Target (DUF3830 family protein, from Bacteria): MDQLKITIGNEIVRARLLEEEAPNVCKVIKKHCPLQGKLNHAKICDNEVFFQAPFFIEEKENFQLPQAGDIGFWNVRQTICVWYDDMKPLGPTICFARIIDNLKGFQKEARKTWEKQGTKIEFQLIG
Starting antibody (HC variable domain, then LC variable domain): VH: EVQLVESGGGLVQPGGSLRLSCAASGFTELFLMFNWVRQAPGKGLEWVGFIKIVEDYETTEYSTSVKGRFTISRDNSKNTLYLQMNSLRAEDTAVYYCARVDLDGYFQFWGQGTLVTVSS VL: DIQMTQSPSSLSASVGDRVTITCRASSSIKQVHWYQQKPGKAPKLLIYDTSSLQSGVPSRFSGSGSGTDYTLTISSLQPEDFATYYCQQNRNGRSTFGQGTKLEIK

Folding the sequences together gives this model.
């Protein structure tokens, strides 16, 4: 299974694509890598950050309530979301990846976005 | 513009039931979150509960003061939220507001309120 | 649920005064919202996300704070500012309001 290298602030994080659970969504994600954005915090959900996706996904794969460490696509606003710690999600999302390395580093950088939005994030495909 | 209009308030005896309505615009959105908030005469604001809707996924939560007695629901075909109040008590006497919440969690849009009086 | 305690409960002040209203949470929270309510009217949002001014609200209103302690400040009180003010927290969607601060002109 392919992996994502995630750069957030000064941290490098790795995630696994859930290609068996969300095969078509993962194809779209790979097609658009490298994928960049500026993070916003979903403050009503506590520990969730997101950025606008430059593409549209309607088909729901692996549509479930996320857990800490999950990465998903929220079709309602076409956003890529990362749930980086305990939180109450808004609802089921298209979960397409999971952080497998350096979640603590992601948490440090993501927590900074609560007070200062716009931290840069980049997803790069690594094989 | 978002508009919220409460109705259904009135006088009811203790132990009785009453259903409030909130007519709301903007129900074509895929994410919706509405709250009921009440205010007893001369008192402060008290959160009653919420309904949160993401497409077909719907959850409700209630304050401890009303849990088990009050139920929040909606009717998508009429753009209406309901607050079903059962086993009413004198301390439930209040103006009841519905309010819409966006993703930032604050109550940007409020209705005008409807008065519920629980008295013998 | 998190309790919000406002101080003072009421306040008399003159036009032109600087007014500060405080709100304390029973445990650490990440944001507070502030509302103004005039008699017979629904509450109106003033400040969201601790310090962001809602559109159409005069710049004499400001908010600050973190952790358990938050403040609303009116830098130069105007006659139209007589109202009751509420703070609100909403962690995980479950809201609690402070008990309110009634601001009266002297």

The binder was an antibody Fv, numbered sequentially along each chain; HC and LC mark its residues, and all others named belong to the target. The binding effects, like the structures behind them, were computed rather than measured, and any of them could be wrong.

The site combined a greasy surface with scattered charges. In the starting model, HC L30, F31 and M33 in CDR-H1 covered V76, W74 with L90, and I44, respectively. In CDR-H2, K52 and V54 also met L90, E55 paired with K60, and Y57 lay over L65, G91 and P92. HC L103, in CDR-H3, rested on R77. On the other chain, LC K30 and R91 both formed salt bridges with D46, Q31 lay against K43 and W114, and D49 paired with K43.

The first variant combined HC E55K + LC K30S. It was best thought of as a large downgrade to predicted binding, and the parent was kept. In the parent, HC E55 formed a salt bridge with K60 and an H-bond to N75, while LC K30, in CDR-L1, bridged D46, bonded to N47 and packed against W114. The variant gave no reliable model, so its new contacts could not be read. A lysine at HC 55 would probably repel K60, but the two mutations were not separated.

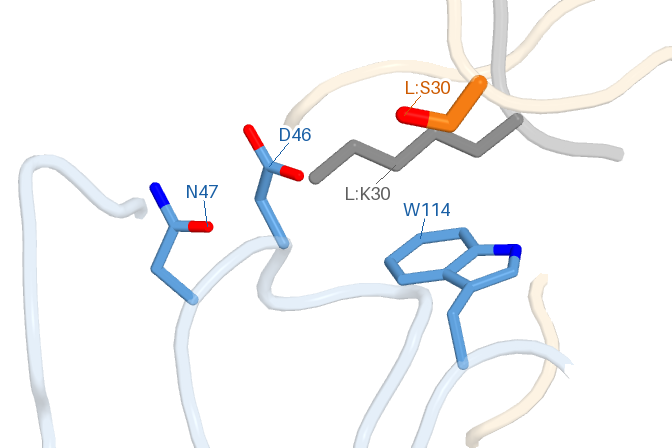
Close-up of LC K30S, with the old side chain in gray, the new one in orange and target residues D46, N47 and W114 in blue. Here and below, any dashes link polar atoms that lie close in one sampled model; the text counts only contacts that most of the models share.

The next variant carried HC Y57K + LC R91S. The expected effect on affinity was essentially none, and the parent stayed unchanged. HC Y57 had covered L65, G91 and P92, and LC R91, in CDR-L3, had bridged D46; neither replacement held a lasting contact. Several neighboring contacts also disappeared, including HC M33 on I44. A new salt bridge between HC D102 and R77, together with added HC L103 contacts to A42 and K43, may have offset these losses.

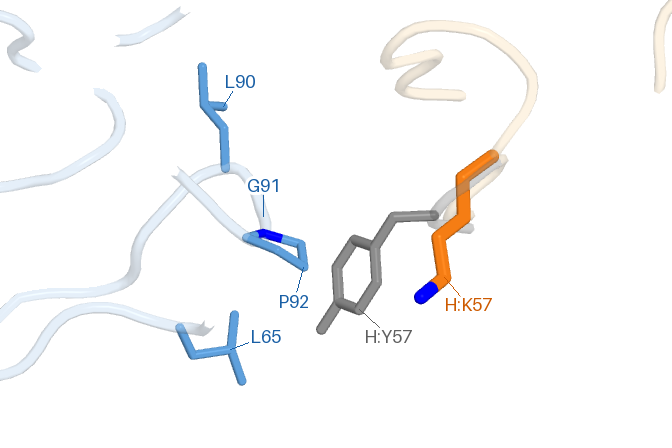
Close-up of HC Y57K, with target residues L65, L90, G91 and P92.

HC L30R + HC L103A followed. With both introduced, the binder became a plainly tighter one by prediction, and the pair was carried into the new parent. HC R30 kept the packing on V76 that L30 had made and added a salt bridge with E58. HC A103 made only marginal contact with K43, I44 and R77, where L103 had packed on R77. The gain came despite the loss of LC K30's contacts with D46 and N47. The new charge pair at E58 is a plausible reason, though the contribution of L103A was not isolated.

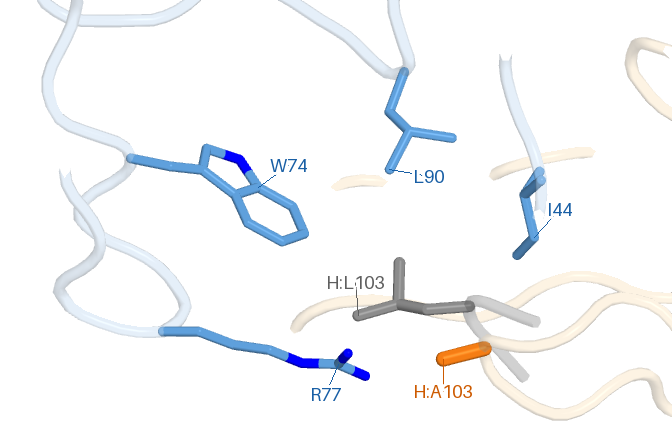
Close-up of HC L103A, with target residues I44, W74, R77 and L90.

The fourth variant tested HC R30G + LC Q31N. It was predicted to engage the target far less tightly than the parent did, and it was not adopted. HC G30 lost the salt bridge with E58 and nearly all contact with V76, whereas LC N31 still packed on W114 as Q31 had. LC K30 regained D46 and N47, and HC E29 reached R77, but these contacts did not rescue the prediction. Glycine has no side chain to replace what arginine supplied, which may explain the drop, although two positions had changed.

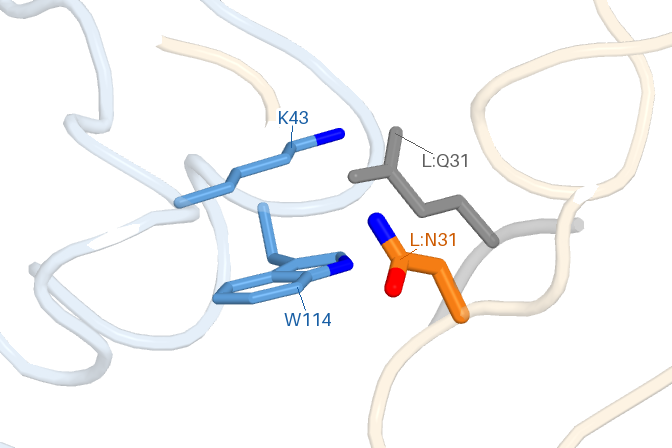
Close-up of LC Q31N, with target residues K43 and W114.

Next came HC R30L + HC V54I. The pair was best thought of as a plain downgrade to predicted binding, and the parent was retained. HC L30 still packed on V76 but could not pair with E58. HC I54 kept L90 and lost W74, both of which V54 had touched. New polar contacts appeared elsewhere, among them HC D104 with R77. The missing positive charge at HC 30 probably mattered, but the shift at HC 54 may have contributed as well.

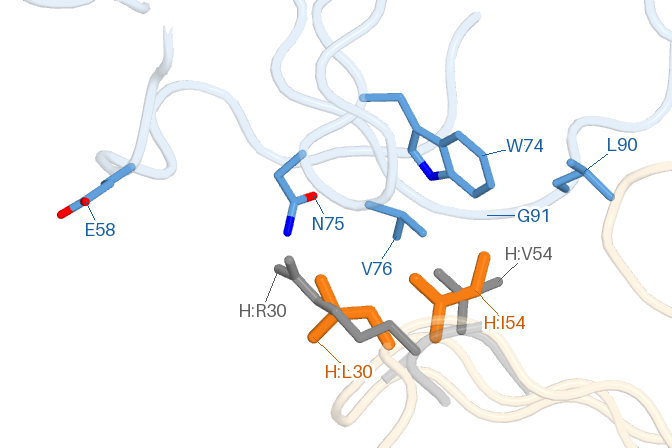
Close-up of HC V54I and HC R30L, with target residues E58, W74, N75, V76, L90 and G91.

HC R30G was then tried alone. Its expected effect on affinity was strongly detrimental, and the parent was unchanged. The salt bridge with E58 was gone and only a trace of contact with V76 remained. LC K30 again recovered its contacts with D46 and N47, without compensating. Because nothing else had been mutated, this result tied the predicted loss to HC 30 itself, most likely through the missing charge and bulk.

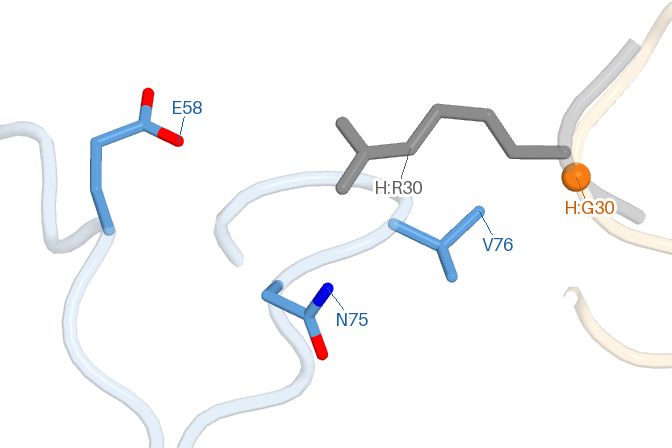
Close-up of HC R30G, with target residues E58, N75 and V76.

A single mutation, HC V54L, came next. Once it was introduced, the binder became a weaker one by prediction, by a plain margin, and V54 was kept. The parent's V54 packed on W74 and L90; L54 packed on G91 instead, and HC E55 lost its packing on V76. HC R30 gained an H-bond to the backbone of N75, but the balance was still unfavorable. The larger leucine may simply have fitted this part of the surface less well than the compact valine.

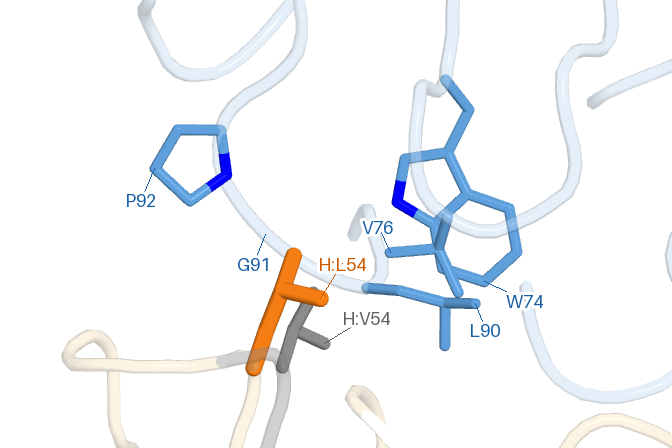
Close-up of HC V54L, with target residues W74, V76, L90, G91 and P92.

The following variant joined HC R30I + LC D49P. It was predicted to engage the target much less tightly than the parent did, and it was set aside. HC I30 kept V76 but lost E58. LC P49, in CDR-L2, grazed K43, with which D49 had formed a salt bridge. Both replacements were uncharged, so the loss of two opposite-charge pairs is a reasonable explanation, though their shares cannot be divided.

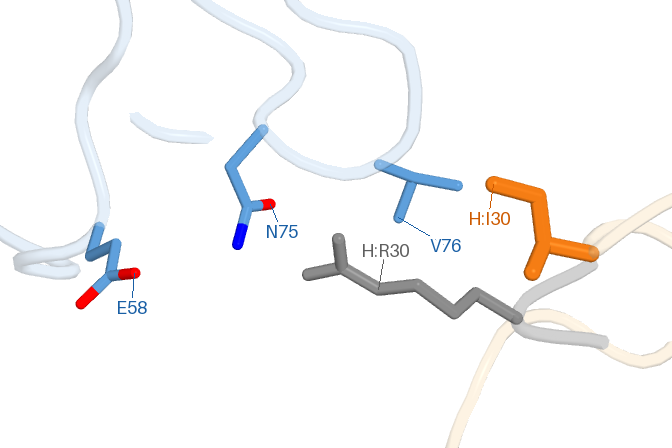
Close-up of HC R30I, with target residues E58, N75 and V76.

HC E55R + HC A103V were tested together. The pair was best thought of as a large downgrade to predicted binding, and the parent was retained. HC E55 had paired with K60 and packed on V76, despite lying near the like-charged E58; A103 had made little contact. No dependable model of the variant emerged, so the new side chains could not be placed. Arginine at HC 55 would be expected to repel K60, but the part played by A103V remained unknown.

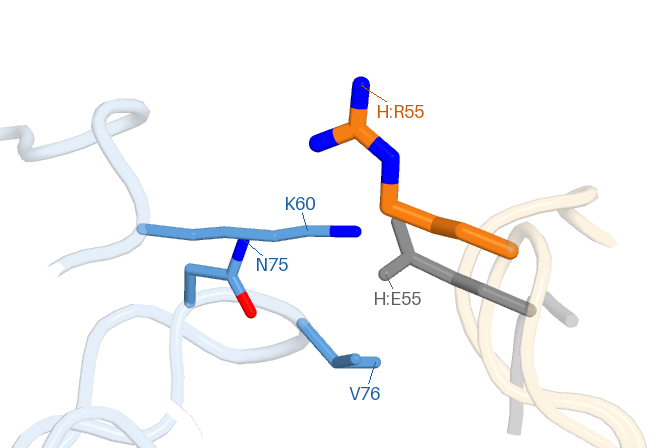
Close-up of HC E55R, with target residues K60, N75 and V76.

The next pair was HC A103L + LC R91T. The expected effect on affinity was plainly beneficial, and both mutations entered the new parent, which kept HC R30. HC L103 packed on A42, I44 and F50 and made backbone H-bonds with K43 and I44, far more than A103 had offered. LC T91 held no lasting contact, so R91's salt bridge with D46 was lost, but LC K30 took up D46 and N47. The restored greasy side chain on a greasy patch probably helped, though the two mutations were not tested apart.

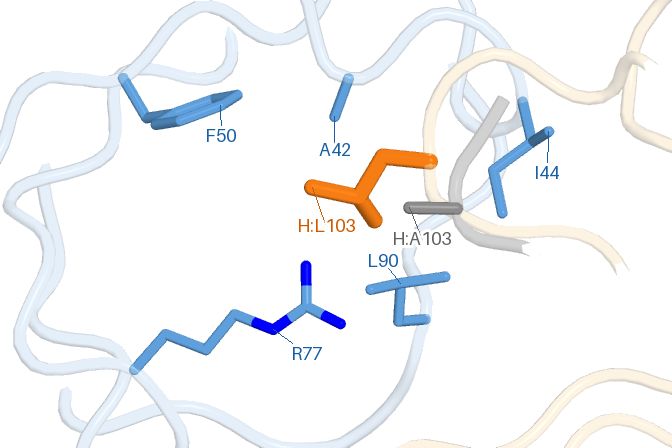
Close-up of HC A103L, with target residues A42, I44, F50, R77 and L90.

HC Y57I + LC D49G were introduced next. With them, the binder became a weaker one by prediction, by a plain margin, and the parent stood. HC Y57 had packed on G91 and P92, while I57 held no steady contact. LC G49 lost the salt bridge with K43 and only brushed E115. Removing the aromatic ring and the negative charge together plausibly cost binding, but the variant did not show which mattered more.

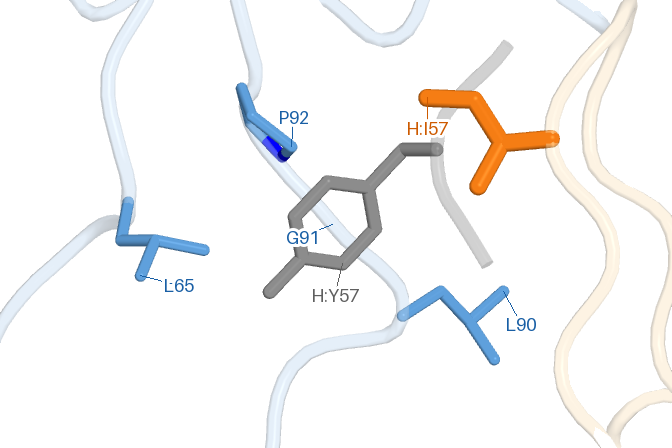
Close-up of HC Y57I, with target residues L65, L90, G91 and P92.

LC Q31T was examined alone. The variant was predicted to engage the target about as tightly as the parent did, so the parent was left as it was. LC Q31 had formed H-bonds to K43 and W114 and packed on W114; T31 kept only the packing. The polar contacts therefore appeared to add little to the prediction at this position.

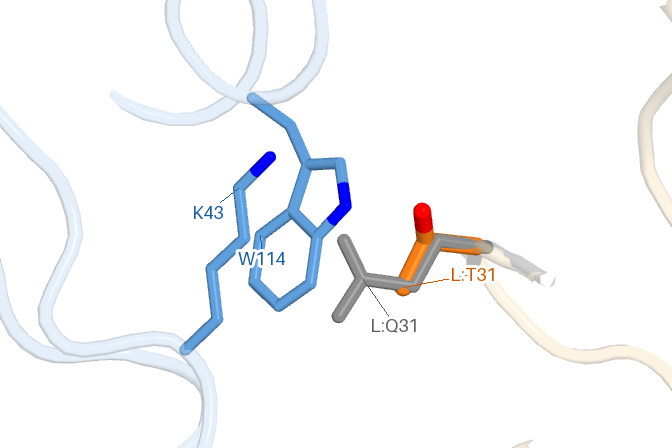
Close-up of LC Q31T, with target residues K43 and W114.

The thirteenth variant carried HC Y57H + LC K30D. It was best thought of as a large downgrade to predicted binding, and neither mutation was kept. The parent's Y57 packed on G91 and P92, and its LC K30 bridged D46, bonded to N47 and packed on W114. The variant yielded no trustworthy model. An aspartate at LC 30 would place a negative charge where the parent's lysine met D46, a likely source of repulsion, but the effect of Y57H could not be separated.

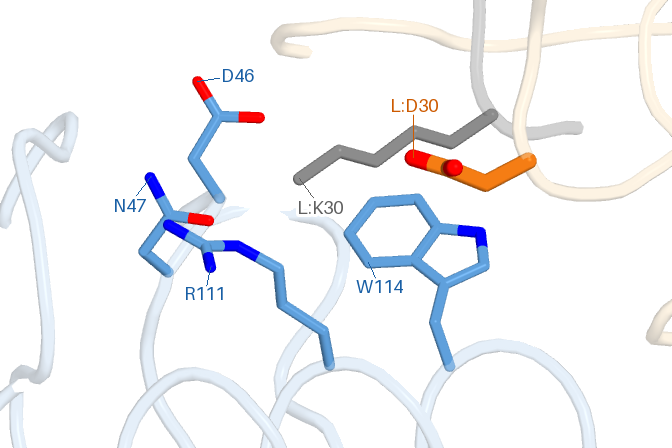
Close-up of LC K30D, with target residues D46, N47, R111 and W114.

LC G93M, in CDR-L3, was another single mutation. Its expected effect on affinity was plainly beneficial, and M93 joined the parent. G93 had scarcely touched I44, whereas M93 packed on I44, C45 and K88. HC M33 also packed on I44 again, and HC K52 formed an H-bond to the backbone of L90, while LC Q31 lost its H-bonds to K43 and W114. The long, nonpolar methionine probably filled space that glycine had left open.

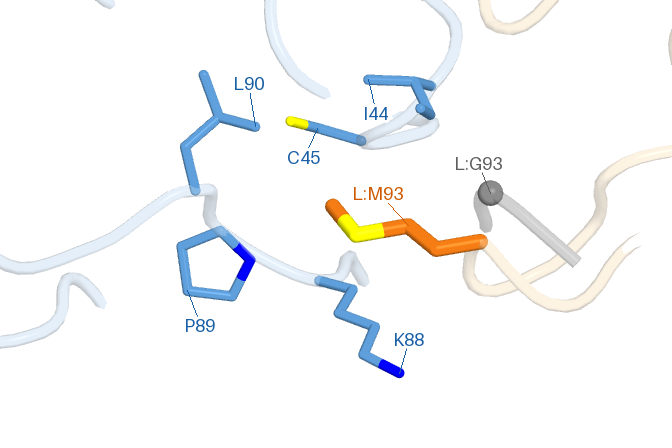
Close-up of LC G93M, with target residues I44, C45, K88, P89 and L90.

LC Q31N + LC M93L were then combined. With both introduced, the binder became a much weaker one by prediction, and the parent was kept. LC N31 retained only faint contact with K43 and W114, where Q31 had packed. LC L93 held I44 and K88 but lost C45, and the backbone H-bond from LC N92 to K88 disappeared. These changes were modest beside the size of the predicted loss, so the contacts did not fully explain it, nor did they single out either mutation.

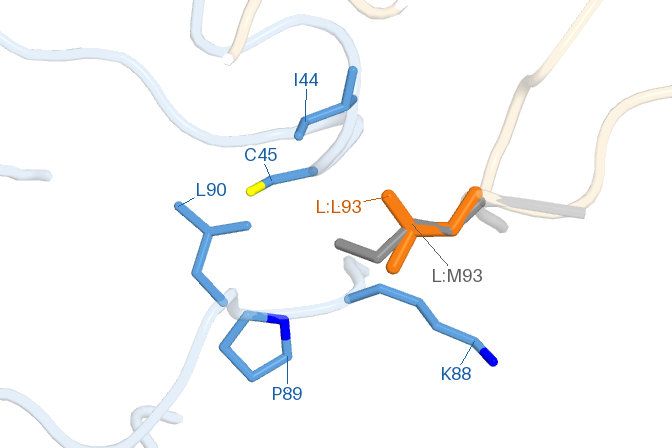
Close-up of LC M93L, with target residues I44, C45, K88, P89 and L90.

HC F31L + HC K52I came next. This variant was predicted to engage the target less tightly than the parent did, by a plain margin, and was not carried forward. HC L31 kept L90 but lost W74. HC I52 still packed on L90 without K52's H-bond to that residue's backbone. CDR-H3 also lost the D102–R77 salt bridge and some L103 contacts. The loss of an aromatic ring and of a polar, charged group may both have counted.

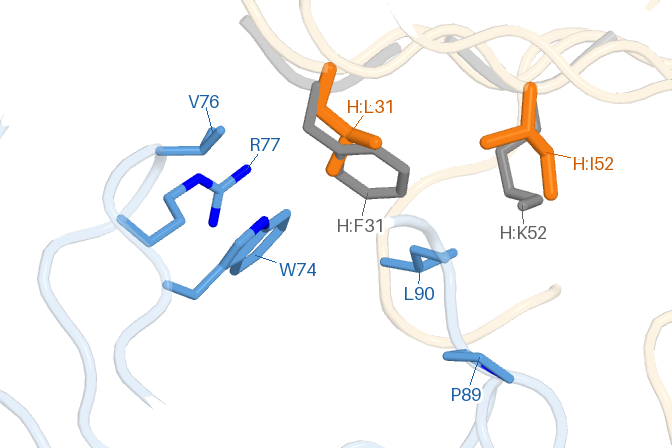
Close-up of HC F31L and HC K52I, with target residues W74, V76, R77, P89 and L90.

The last variant paired HC K52L + HC G105V. It was best thought of as a plain downgrade to predicted binding, leaving the parent in place. HC L52 packed on L90, as K52 had, but could not form the H-bond to its backbone. HC V105, in CDR-H3, lost G105's slight contact with I44. HC L103 gained packing on I44 and W74, yet HC D102 lost R77. The missing polar contact at HC 52 is a plausible contributor, with G105V unresolved.

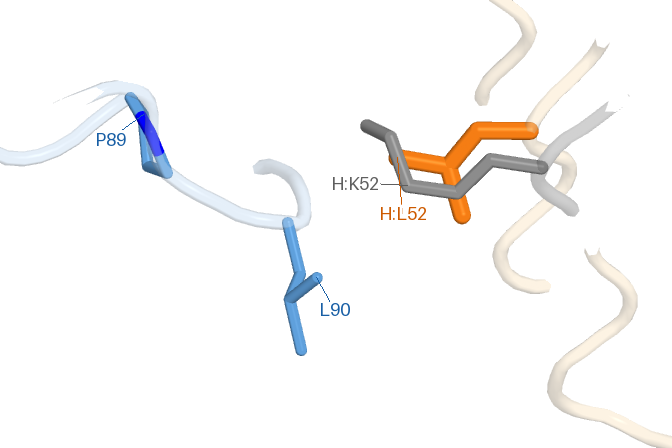
Close-up of HC K52L, with target residues P89 and L90.

The best design overall was therefore the parent that emerged from LC G93M. It differed from the starting antibody by HC L30R, LC R91T and LC G93M, with HC L103 back at its original identity, and it was predicted to bind far better than the start.

Final antibody (HC variable domain, then LC variable domain): VH: EVQLVESGGGLVQPGGSLRLSCAASGFTERFLMFNWVRQAPGKGLEWVGFIKIVEDYETTEYSTSVKGRFTISRDNSKNTLYLQMNSLRAEDTAVYYCARVDLDGYFQFWGQGTLVTVSS VL: DIQMTQSPSSLSASVGDRVTITCRASSSIKQVHWYQQKPGKAPKLLIYDTSSLQSGVPSRFSGSGSGTDYTLTISSLQPEDFATYYCQQNTNMRSTFGQGTKLEIK

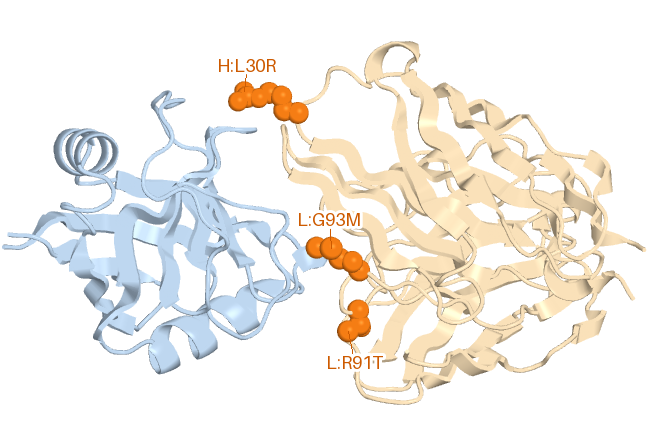
The whole final complex, with the target in pale blue, the binder in pale orange and the side chains that differ from the start as orange spheres.

Taken together, the predictions favored a binder that covers the greasy surface while matching the charges around it. The clearest evidence came from single mutations. At HC 30, arginine, which reached both E58 and V76, was strongly preferred to glycine; leucine and isoleucine kept V76 but not E58, and fared worse in paired tests. At HC 54, compact valine was favored over leucine. At LC 93, methionine was favored over glycine, while leucine remained unresolved.

Other preferences rested on paired mutations and deserve more caution. An acidic residue at HC 55 suited K60, and both basic replacements appeared in much weaker variants. Lysine at HC 52 could pack on L90 and bond to its backbone, whereas nonpolar replacements kept only the packing. Lysine at LC 30 suited D46, and aspartate at LC 49 suited K43. Phenylalanine at HC 31 covered W74 and L90. Leucine at HC 103 made broad contacts in the final design, although alanine had also appeared in an improved variant.

Some positions looked more tolerant. LC Q31 could become threonine at no predicted cost, and LC R91 was dispensable in the final context. HC Y57 gave a mixed picture: lysine appeared in a neutral pair, isoleucine and histidine in weaker ones. The predictions advised most clearly against emptying HC 30, and more tentatively against placing like charges opposite K60 or D46 or trading the polar reach of HC K52 for grease alone.